# An antibody Fv on the helical face of a nucleotidyl transferase domain

The binder covers a largely helical surface of a polymerase nucleotidyl transferase domain-containing protein from Aurantimonadaceae. Alanines, valines and a tyrosine offer nonpolar contact there, among acidic side chains and arginines.

Target sequence: MKASNPHEALRLNKQAFLDVLAAYGVTDPRIFGSDARGDFRPNSDLDILVSRTRPMSYSVIARLRREASEALGWPVDLVFDTALKDEVRVDIARDIRSLP

Starting Fv: VH: QVQLQQSDAELVKPGASVKISCKASGYNFLGRYIHWVKQKPEQGLEWIGYIFPGTGNAKYNEKFKGKATLTADKSSSTAYMQLNSLTSEDSAVYFCKMHHSGYWGQGTTLTVSS VL: DIVMTQSQKFMSTSLGNRVSVTCKASQNIDFFLAWFQQKPGQSPKTLIYSADLRFSGVPDRFTGSGSGTDFTLTINNVQSEDLAEYFCQQGYDDPPTFGGGTKLEIK

Structure prediction before any mutation:
């Protein structure tokens, strides 16, 4: 079912999205930044912070983003928490929310 | 809770067609690919194709193009595989399977005999 | 098509032992490898996906390892209920393809 906004996409397709992440060893998905505050835009990617259990090449990460976006029915930008500097991690911590 | 329930075993004559169903429950049917797999005791497992029920888009193993047709009924949360022009080589157990997960249907045995 | 080879068709072991089932891909498939268990008269059950991730409810005595072309399913402390056939499958490229299977007998 095609979603008209990212909240609808999550409501409809959350588990399919989670299963794609799990297949890649990617865990703990969280909404952050303006999306966590509810300031989503209909024509922009949904920003999701994730953890990973394994190294992945650029091409595997690109494959993951495509498959996750397809499963959710909305474009997703995945940010790996292991790639964040400590100061950036602190800066965004207050604007992190579990998937609804 | 997630369940894929397949239709009963079929006994059919050569040249006929059959339509095997895979009824999904416990998840959003429209958001997940359903795969179909053929198993013969002596020849192992073969992937037939998949369908994305939300769009109806299907992709097939080249070996099964023209033999198999995959469809999905959104209102009943049921995926279907039709097999045409049946021969004894089509006698097998057929499984549906959810993409990126461990959930398989129970299998449907097809016997094609004269 | 990517060929998946399980060189051992049959294996025999005793309760409590450790066994390893191997699977080799004809080309690099990264970690896109799954292991299934199939008991007689039943559908396959997913044991391992993505080379080393256990599916929900699978005992921790089942472990997967490897990447690239060489993969192993290890069963520690083999139990009587482990009597089954074990298949690998690559999901790297279409069509997904399966290994020929390894039948485990328990003495």
């Amino acid at each position: 079912m095609k979603a008209s906004n990212p909240h609808e996409a999550l409501r409809l397709n959350k588990q399919a999205f989670l299963d794609v992440l799990a297949a890649y060893g990617v865990t703990d998905p969280r909404i952050f930044g303006s999306d966590a505050r509810g300031d989503f835009r209909p024509n922009s990617d949904l920003d999701i912070l994730v953890s990973r259990t394994r190294p992945m090449s650029y091409s595997v990460i690109a494959r993951l983003r495509r498959e996750a976006s397809e499963a959710l029915g909305w474009p997703v930008d995945l940010v790996f928490d292991t790639a964040l500097k400590d100061e950036v991690r602190v800066d965004i911590a207050r604007d992190i929310r579990s998937l609804p | 809770q997630v369940q894929l329930q397949q239709s009963d075993a079929e006994l059919v004559k050569p040249g006929a067609s059959v339509k095997i169903s895979c009824k999904a429950s416990g998840y959003n049917f429209l958001g997940r690919y359903i795969h179909w797999v053929k198993q013969k005791p002596e020849q192992g497992l073969e992937w037939i194709g998949y369908i994305f029920p939300g769009t109806g888009n299907a992709k097939y193993n080249e070996k099964f193009k023209g033999k198999a047709t995959l469809t999905a009924d959104k209102s009943s949360s049921t995926a279907y595989m039709q097999l045409n022009s049946l021969t004894s080589e089509d006698s097998a157990v057929y499984f549906c399977k959810m993409h990126h997960s461990g959930y398989w249907g129970q299998g449907t045995t097809l016997t094609v005999s004269s | 098509d990517i060929v998946m080879t399980q060189s051992q068709k049959f294996m025999s072991t005793s309760l409590g032992n450790r066994v390893s089932v191997t699977c080799k891909a004809s080309q690099n498939i990264d970690f896109f490898l799954a292991w299934f268990q199939q008991k007689p008269g039943q559908s396959p059950k997913t044991l391992i996906y993505s080379a080393d991730l256990r599916f929900s409810g699978v005992p921790d005595r089942f472990t997967g390892s490897g990447s690239g072309t060489d993969f192993t399913l290890t069963i520690n402390n083999v139990q009587s209920e482990d009597l089954a056939e074990y298949f690998c499958q690559q999901g790297y490229d279409d069509p997904p393809t399966f290994g020929g299977g390894t039948k485990l007998e328990i003495k």

Binder residues carry the prefix H: (heavy) or L: (light), target residues carry none, and numbering is sequential along each chain. Structures and binding changes alike are computed predictions, not measurements. Each mutant is made from, and compared with, the best design so far, called the parent.

## The CDR1 loops

The first mutant combines G to P at position H:31 with F to D at position L:32. The glycine grazes N13, A16 and A71, while the phenylalanine rests against Y24, V60 and R63. For this mutant, predicted binding deteriorates, and no reliable pose emerges. Proline may strain its loop, and aspartate may forfeit the ring's packing, but their effects cannot be separated.

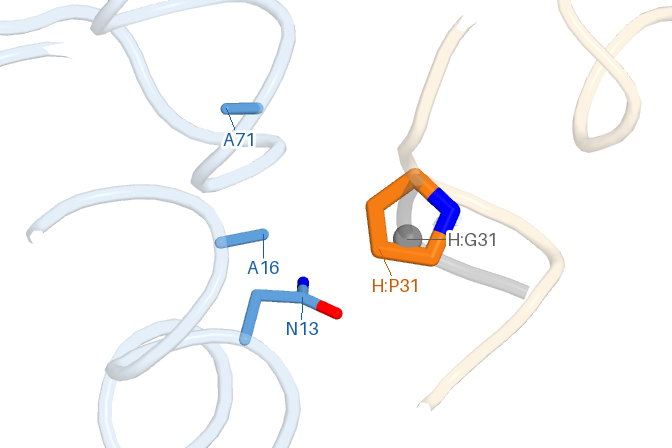
G to P at position H:31, with the old residue gray, the new one orange, and target residues N13, A16 and A71 blue. Only one of the repeated predictions is pictured each time, with dashes for its possible hydrogen bonds; a bond that most other predictions lack is treated as absent in the text.

F to D at position L:31 replaces a ring lying against Y24, R54, M56 and V60. This form is predicted to grip the target far less tightly. Its placement is uncertain, but a short, charged side chain is probably a poor match for this mostly nonpolar patch, even with R54 nearby.

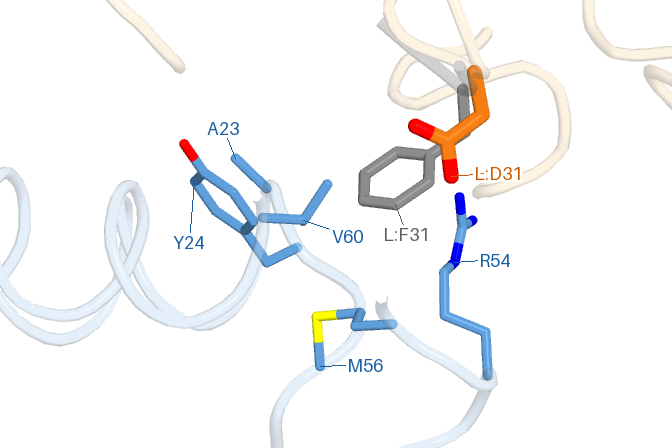
F to D at position L:31, laid onto the parent's pose beside Y24, R54, M56 and V60.

## Along the target from L12 to G25

L to D at position L:53 alters a CDR-L2 leucine that only brushes A22, A23, G25 and R54. The substitution seems to diminish predicted affinity greatly, and leaves no trustworthy pose. Such light contacts hardly explain the loss, though stripping water from a carboxylate beside the alanines could be costly.

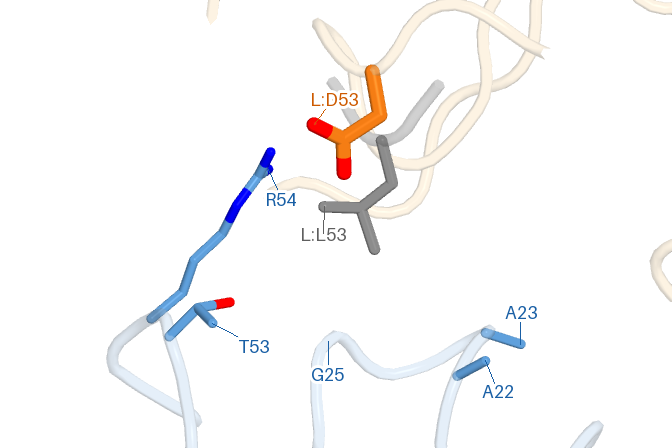
L to D at position L:53, near A22, A23, G25 and R54.

N to L at position H:28 comes with H to S at position H:100. The asparagine hydrogen-bonds to N13 and the backbone of L12; the histidine lies against D19, V20 and A23 and hydrogen-bonds to E67. Together the substitutions strongly disfavor modelled binding, and the pose is unresolved. Leucine has no polar side-chain group and serine offers little packing surface, so either could be responsible.

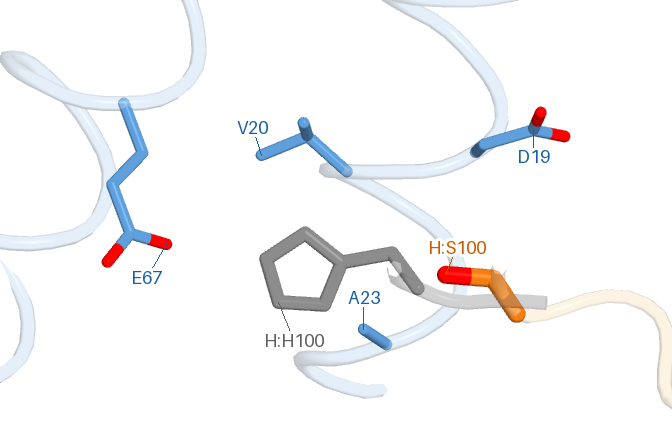
H to S at position H:100, near D19, V20, A23 and E67.

Y to F at position L:49 removes the hydroxyl from a framework ring resting on A22 and A23. Predicted engagement is comparable to that of the parent, which is retained. The ring still meets A23, suggesting that the hydroxyl is dispensable. Elsewhere H:F52 settles against E70, while H:R32 loses its packing with Q15 and H:H100 with V20.

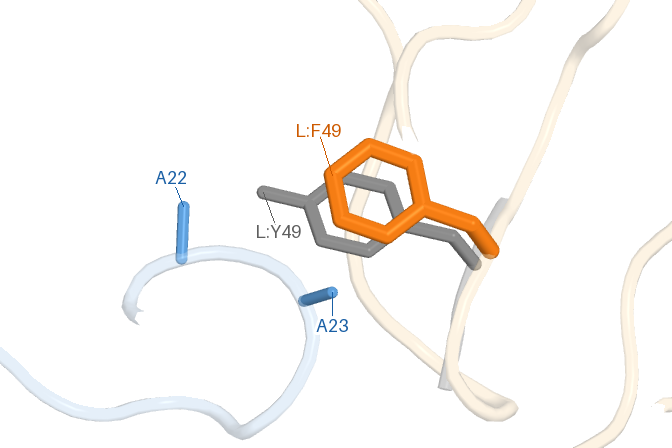
Y to F at position L:49, beside A22 and A23.

L to K at position L:53 puts a positive charge where leucine skims A22, A23, G25 and R54. Predicted binding deteriorates sharply, with no dependable pose. Since aspartate fares similarly, the likely difficulty is charge of either sign beside the target's alanines.

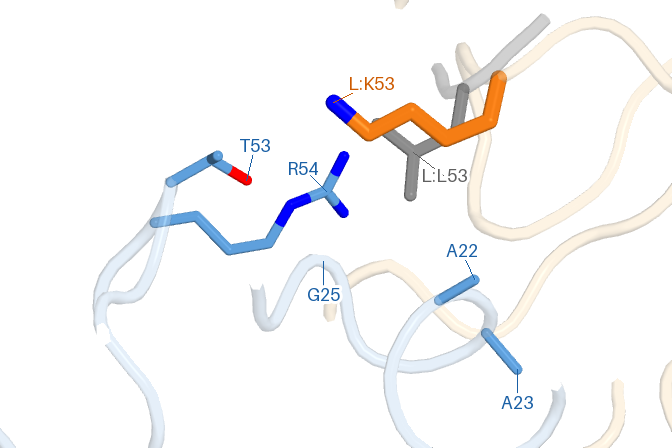
L to K at position L:53, near A22, A23, G25 and R54.

## Around E70, A71 and R54

F to G at position H:52 deletes a CDR-H2 ring that just reaches E70. The glycine form is expected to hold the target less tightly, and cannot be placed with confidence. The faint contact explains little; the ring may help to shape its own loop.

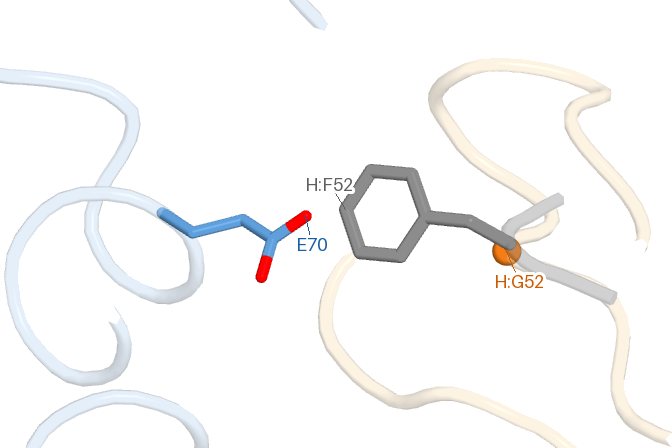
F to G at position H:52, laid onto the parent's pose beside E70.

G to F at position H:31 adds bulk where glycine lightly meets N13, A16 and A71. This appears to diminish computed affinity. The ring packs against N13, A71 and G73, but H:N28 loses its hydrogen bond to the L12 backbone, H:R32 its packing with Q15, and H:Y33 its packing with E70. The ring probably makes room for itself at its neighbors' expense.

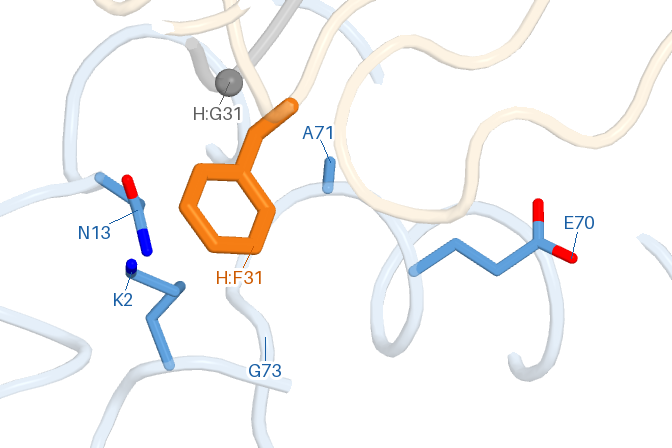
G to F at position H:31, near N13, E70, A71 and G73.

L to M at position L:53 exchanges the leucine bordering A22, A23, G25 and R54 for a more flexible side chain. Its influence on predicted binding is neutral, and the parent stays. Methionine makes only glancing contact with A22 and R54. Set beside aspartate and lysine, it suggests that this position needs an uncharged, nonpolar residue more than an exact shape.

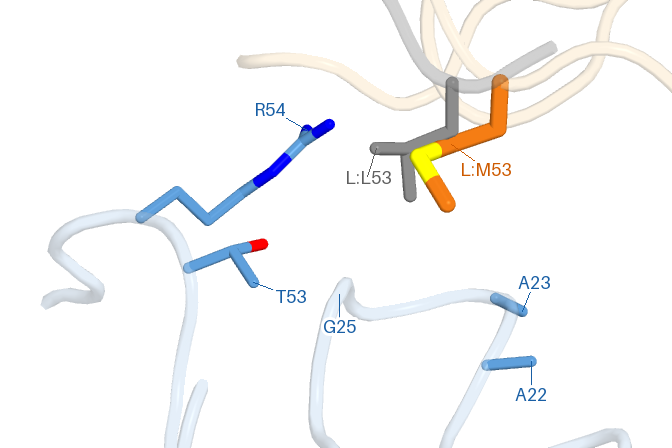
L to M at position L:53, near A22, A23, G25 and R54.

F to Y at position H:52 accompanies F to I at position L:32. The former ring grazes E70, and the latter lies on Y24, V60 and R63. Predicted engagement is reduced, and no clear pose is found. Branched isoleucine may fit less well than a flat ring, although the added hydroxyl could also contribute.

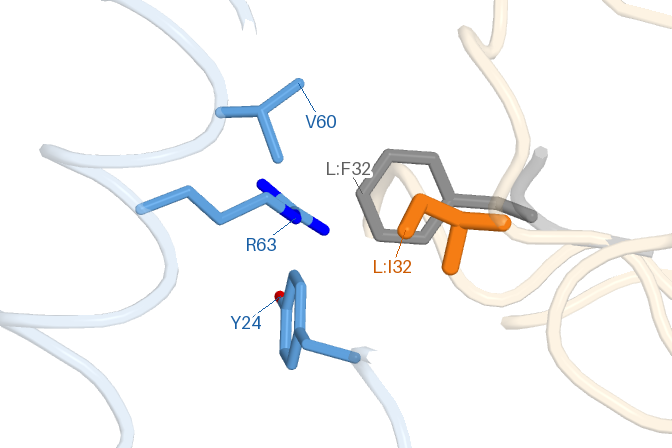
F to I at position L:32, beside Y24, V60 and R63.

## The D19 helix and the CDR3 loops

R to D at position H:32 is paired with S to N at position L:50. The arginine lies along Q15 and A16 and forms a salt bridge with D19. The serine hydrogen-bonds to the A23 backbone and, through its own backbone, to R54. For this mutant, computed binding deteriorates greatly and the pose becomes uncertain. Repulsion between the aspartate and D19 is plausible, as is crowding by the asparagine; neither is isolated.

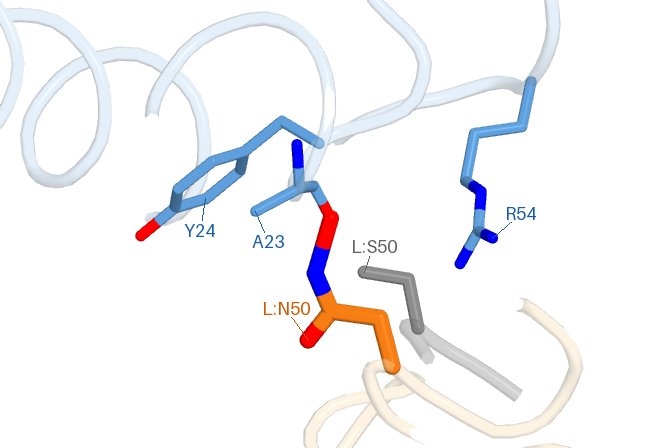
S to N at position L:50, near A23, Y24 and R54.

P to H at position L:96 changes a CDR-L3 residue with no persistent target contact. The histidine form is predicted to grip more tightly and becomes the parent. Histidine makes no lasting contact either. However, H:F52 now packs against E70 and L:L53 against A23, while packing lapses between H:R32 and Q15 and between L:F31 and M56. The benefit is presumably indirect, perhaps a shift in how the loops sit.

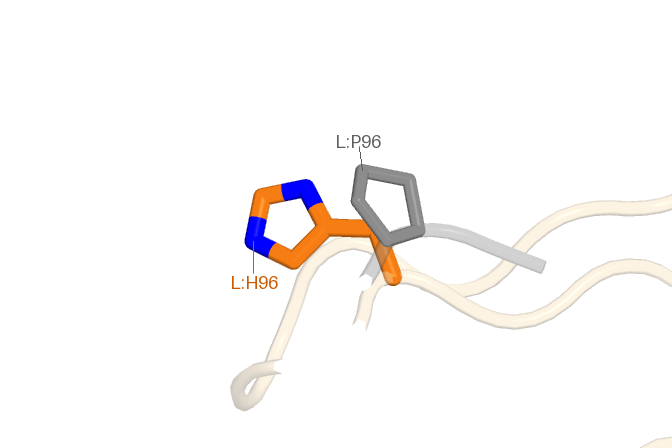
P to H at position L:96, with no target residue near enough to be drawn.

R to Y at position H:32 replaces an arginine that, in this parent, touches A16 and forms the salt bridge with D19. The substitution seems to enhance predicted affinity and is carried forward with L:H96. Tyrosine packs against A16 and D19, and hydrogen-bonds to D19 and the backbones of Q15 and A16. A ring that covers the helix while keeping a polar link to D19 apparently outweighs the salt bridge.

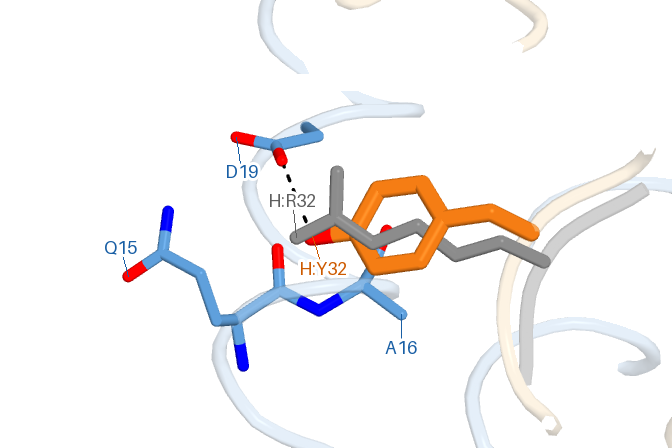
R to Y at position H:32, beside Q15, A16 and D19.

G to L at position H:31 enlarges a residue now in faint contact with A16 and A71. The change strongly disfavors predicted binding. Leucine presses against N13 and A16, but H:N28 loses its hydrogen bonds to N13 and the L12 backbone, and H:H100 its packing with V20. As with phenylalanine, bulk here seems to displace more useful contacts than it supplies.

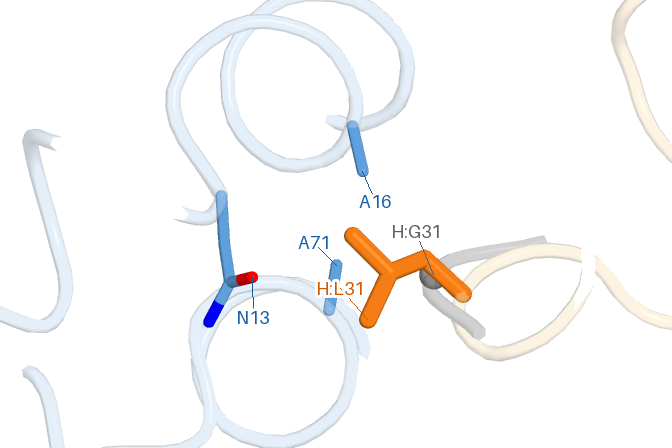
G to L at position H:31, near N13, A16 and A71.

Y to E at position L:92 alters a residue whose backbone hydrogen-bonds to R63. Modelled engagement is about the same, so the parent keeps its tyrosine. Glutamate preserves the backbone bond and adds a salt bridge with R63, whose attraction may only repay the cost of taking both charges partly out of water.

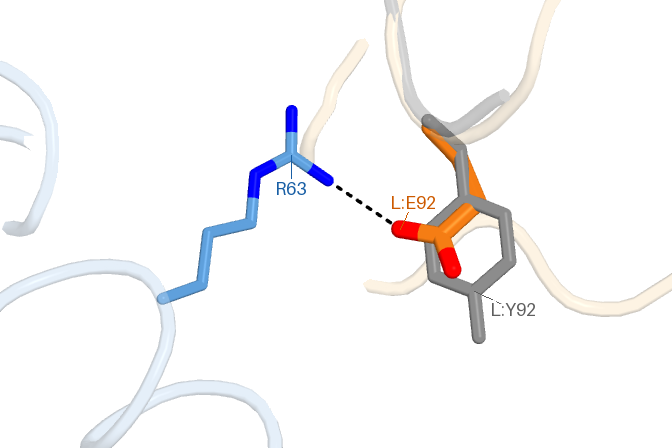
Y to E at position L:92, beside R63.

H to P at position H:100 comes with S to R at position H:101. In this parent the histidine rests on V20 and A23 and hydrogen-bonds to E67, while the serine scarcely reaches D19. Predicted binding improves, and both substitutions are kept. Proline packs against D19 and V20, without the bond to E67, and arginine lies against D19. Proline may stiffen CDR-H3 and arginine may suit the acidic surroundings, though no salt bridge is seen. Neither can be credited alone.

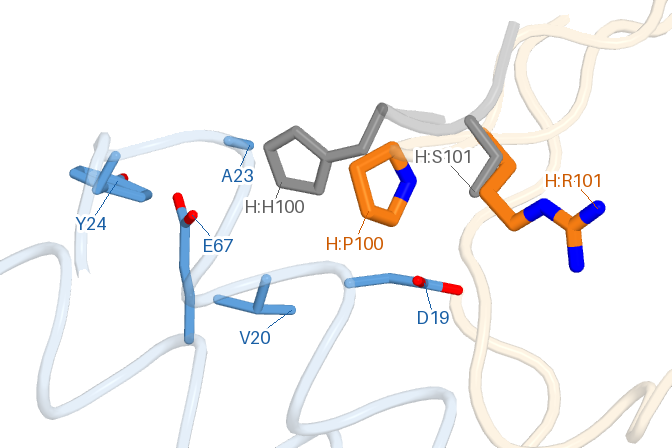
H to P at position H:100 and S to R at position H:101, near D19, V20, A23 and E67.

## The interface as a whole

The best design carries H:Y32, H:P100, H:R101 and L:H96. It is predicted to bind far better than the starting Fv, through a confidently modelled interface.

Final Fv: VH: QVQLQQSDAELVKPGASVKISCKASGYNFLGYYIHWVKQKPEQGLEWIGYIFPGTGNAKYNEKFKGKATLTADKSSSTAYMQLNSLTSEDSAVYFCKMHPRGYWGQGTTLTVSS VL: DIVMTQSQKFMSTSLGNRVSVTCKASQNIDFFLAWFQQKPGQSPKTLIYSADLRFSGVPDRFTGSGSGTDFTLTINNVQSEDLAEYFCQQGYDDPHTFGGGTKLEIK

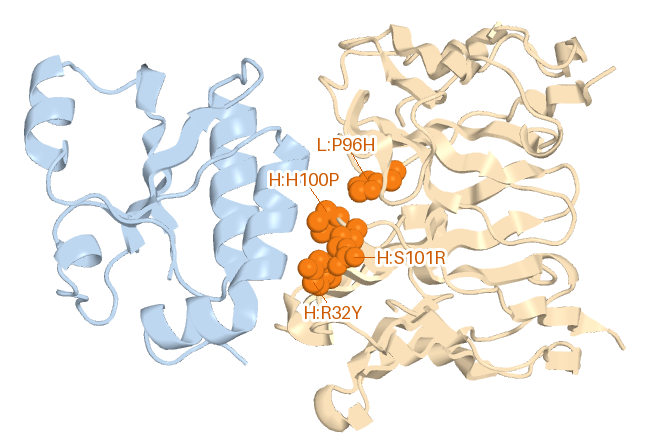
The final complex, with the target pale blue, the binder pale orange, and side chains that differ from the start as orange spheres.

On the light chain, the predictions favor an aromatic ring at L:31 over Y24, R54, M56 and V60, and probably another at L:32, which is changed only in paired substitutions. They favor a nonpolar residue at L:53 and accept tyrosine or phenylalanine at L:49. The best design also keeps the L:S50 hydrogen bonds, the salt bridge from L:D52 to R54, and backbone bonds from L:G91 and L:Y92 to R63. Histidine at L:96 appears to help indirectly.

On the heavy chain, they favor tyrosine at H:32 against A16 and D19, and proline with arginine at H:100 and H:101 over D19 and V20. H:N28 keeps its bonds to L12 and N13, and the rings of H:Y33 and H:F52 meet E70. The predictions argue against bulk at H:31, removal of the H:52 ring, aspartate at L:31, and charge of either sign at L:53.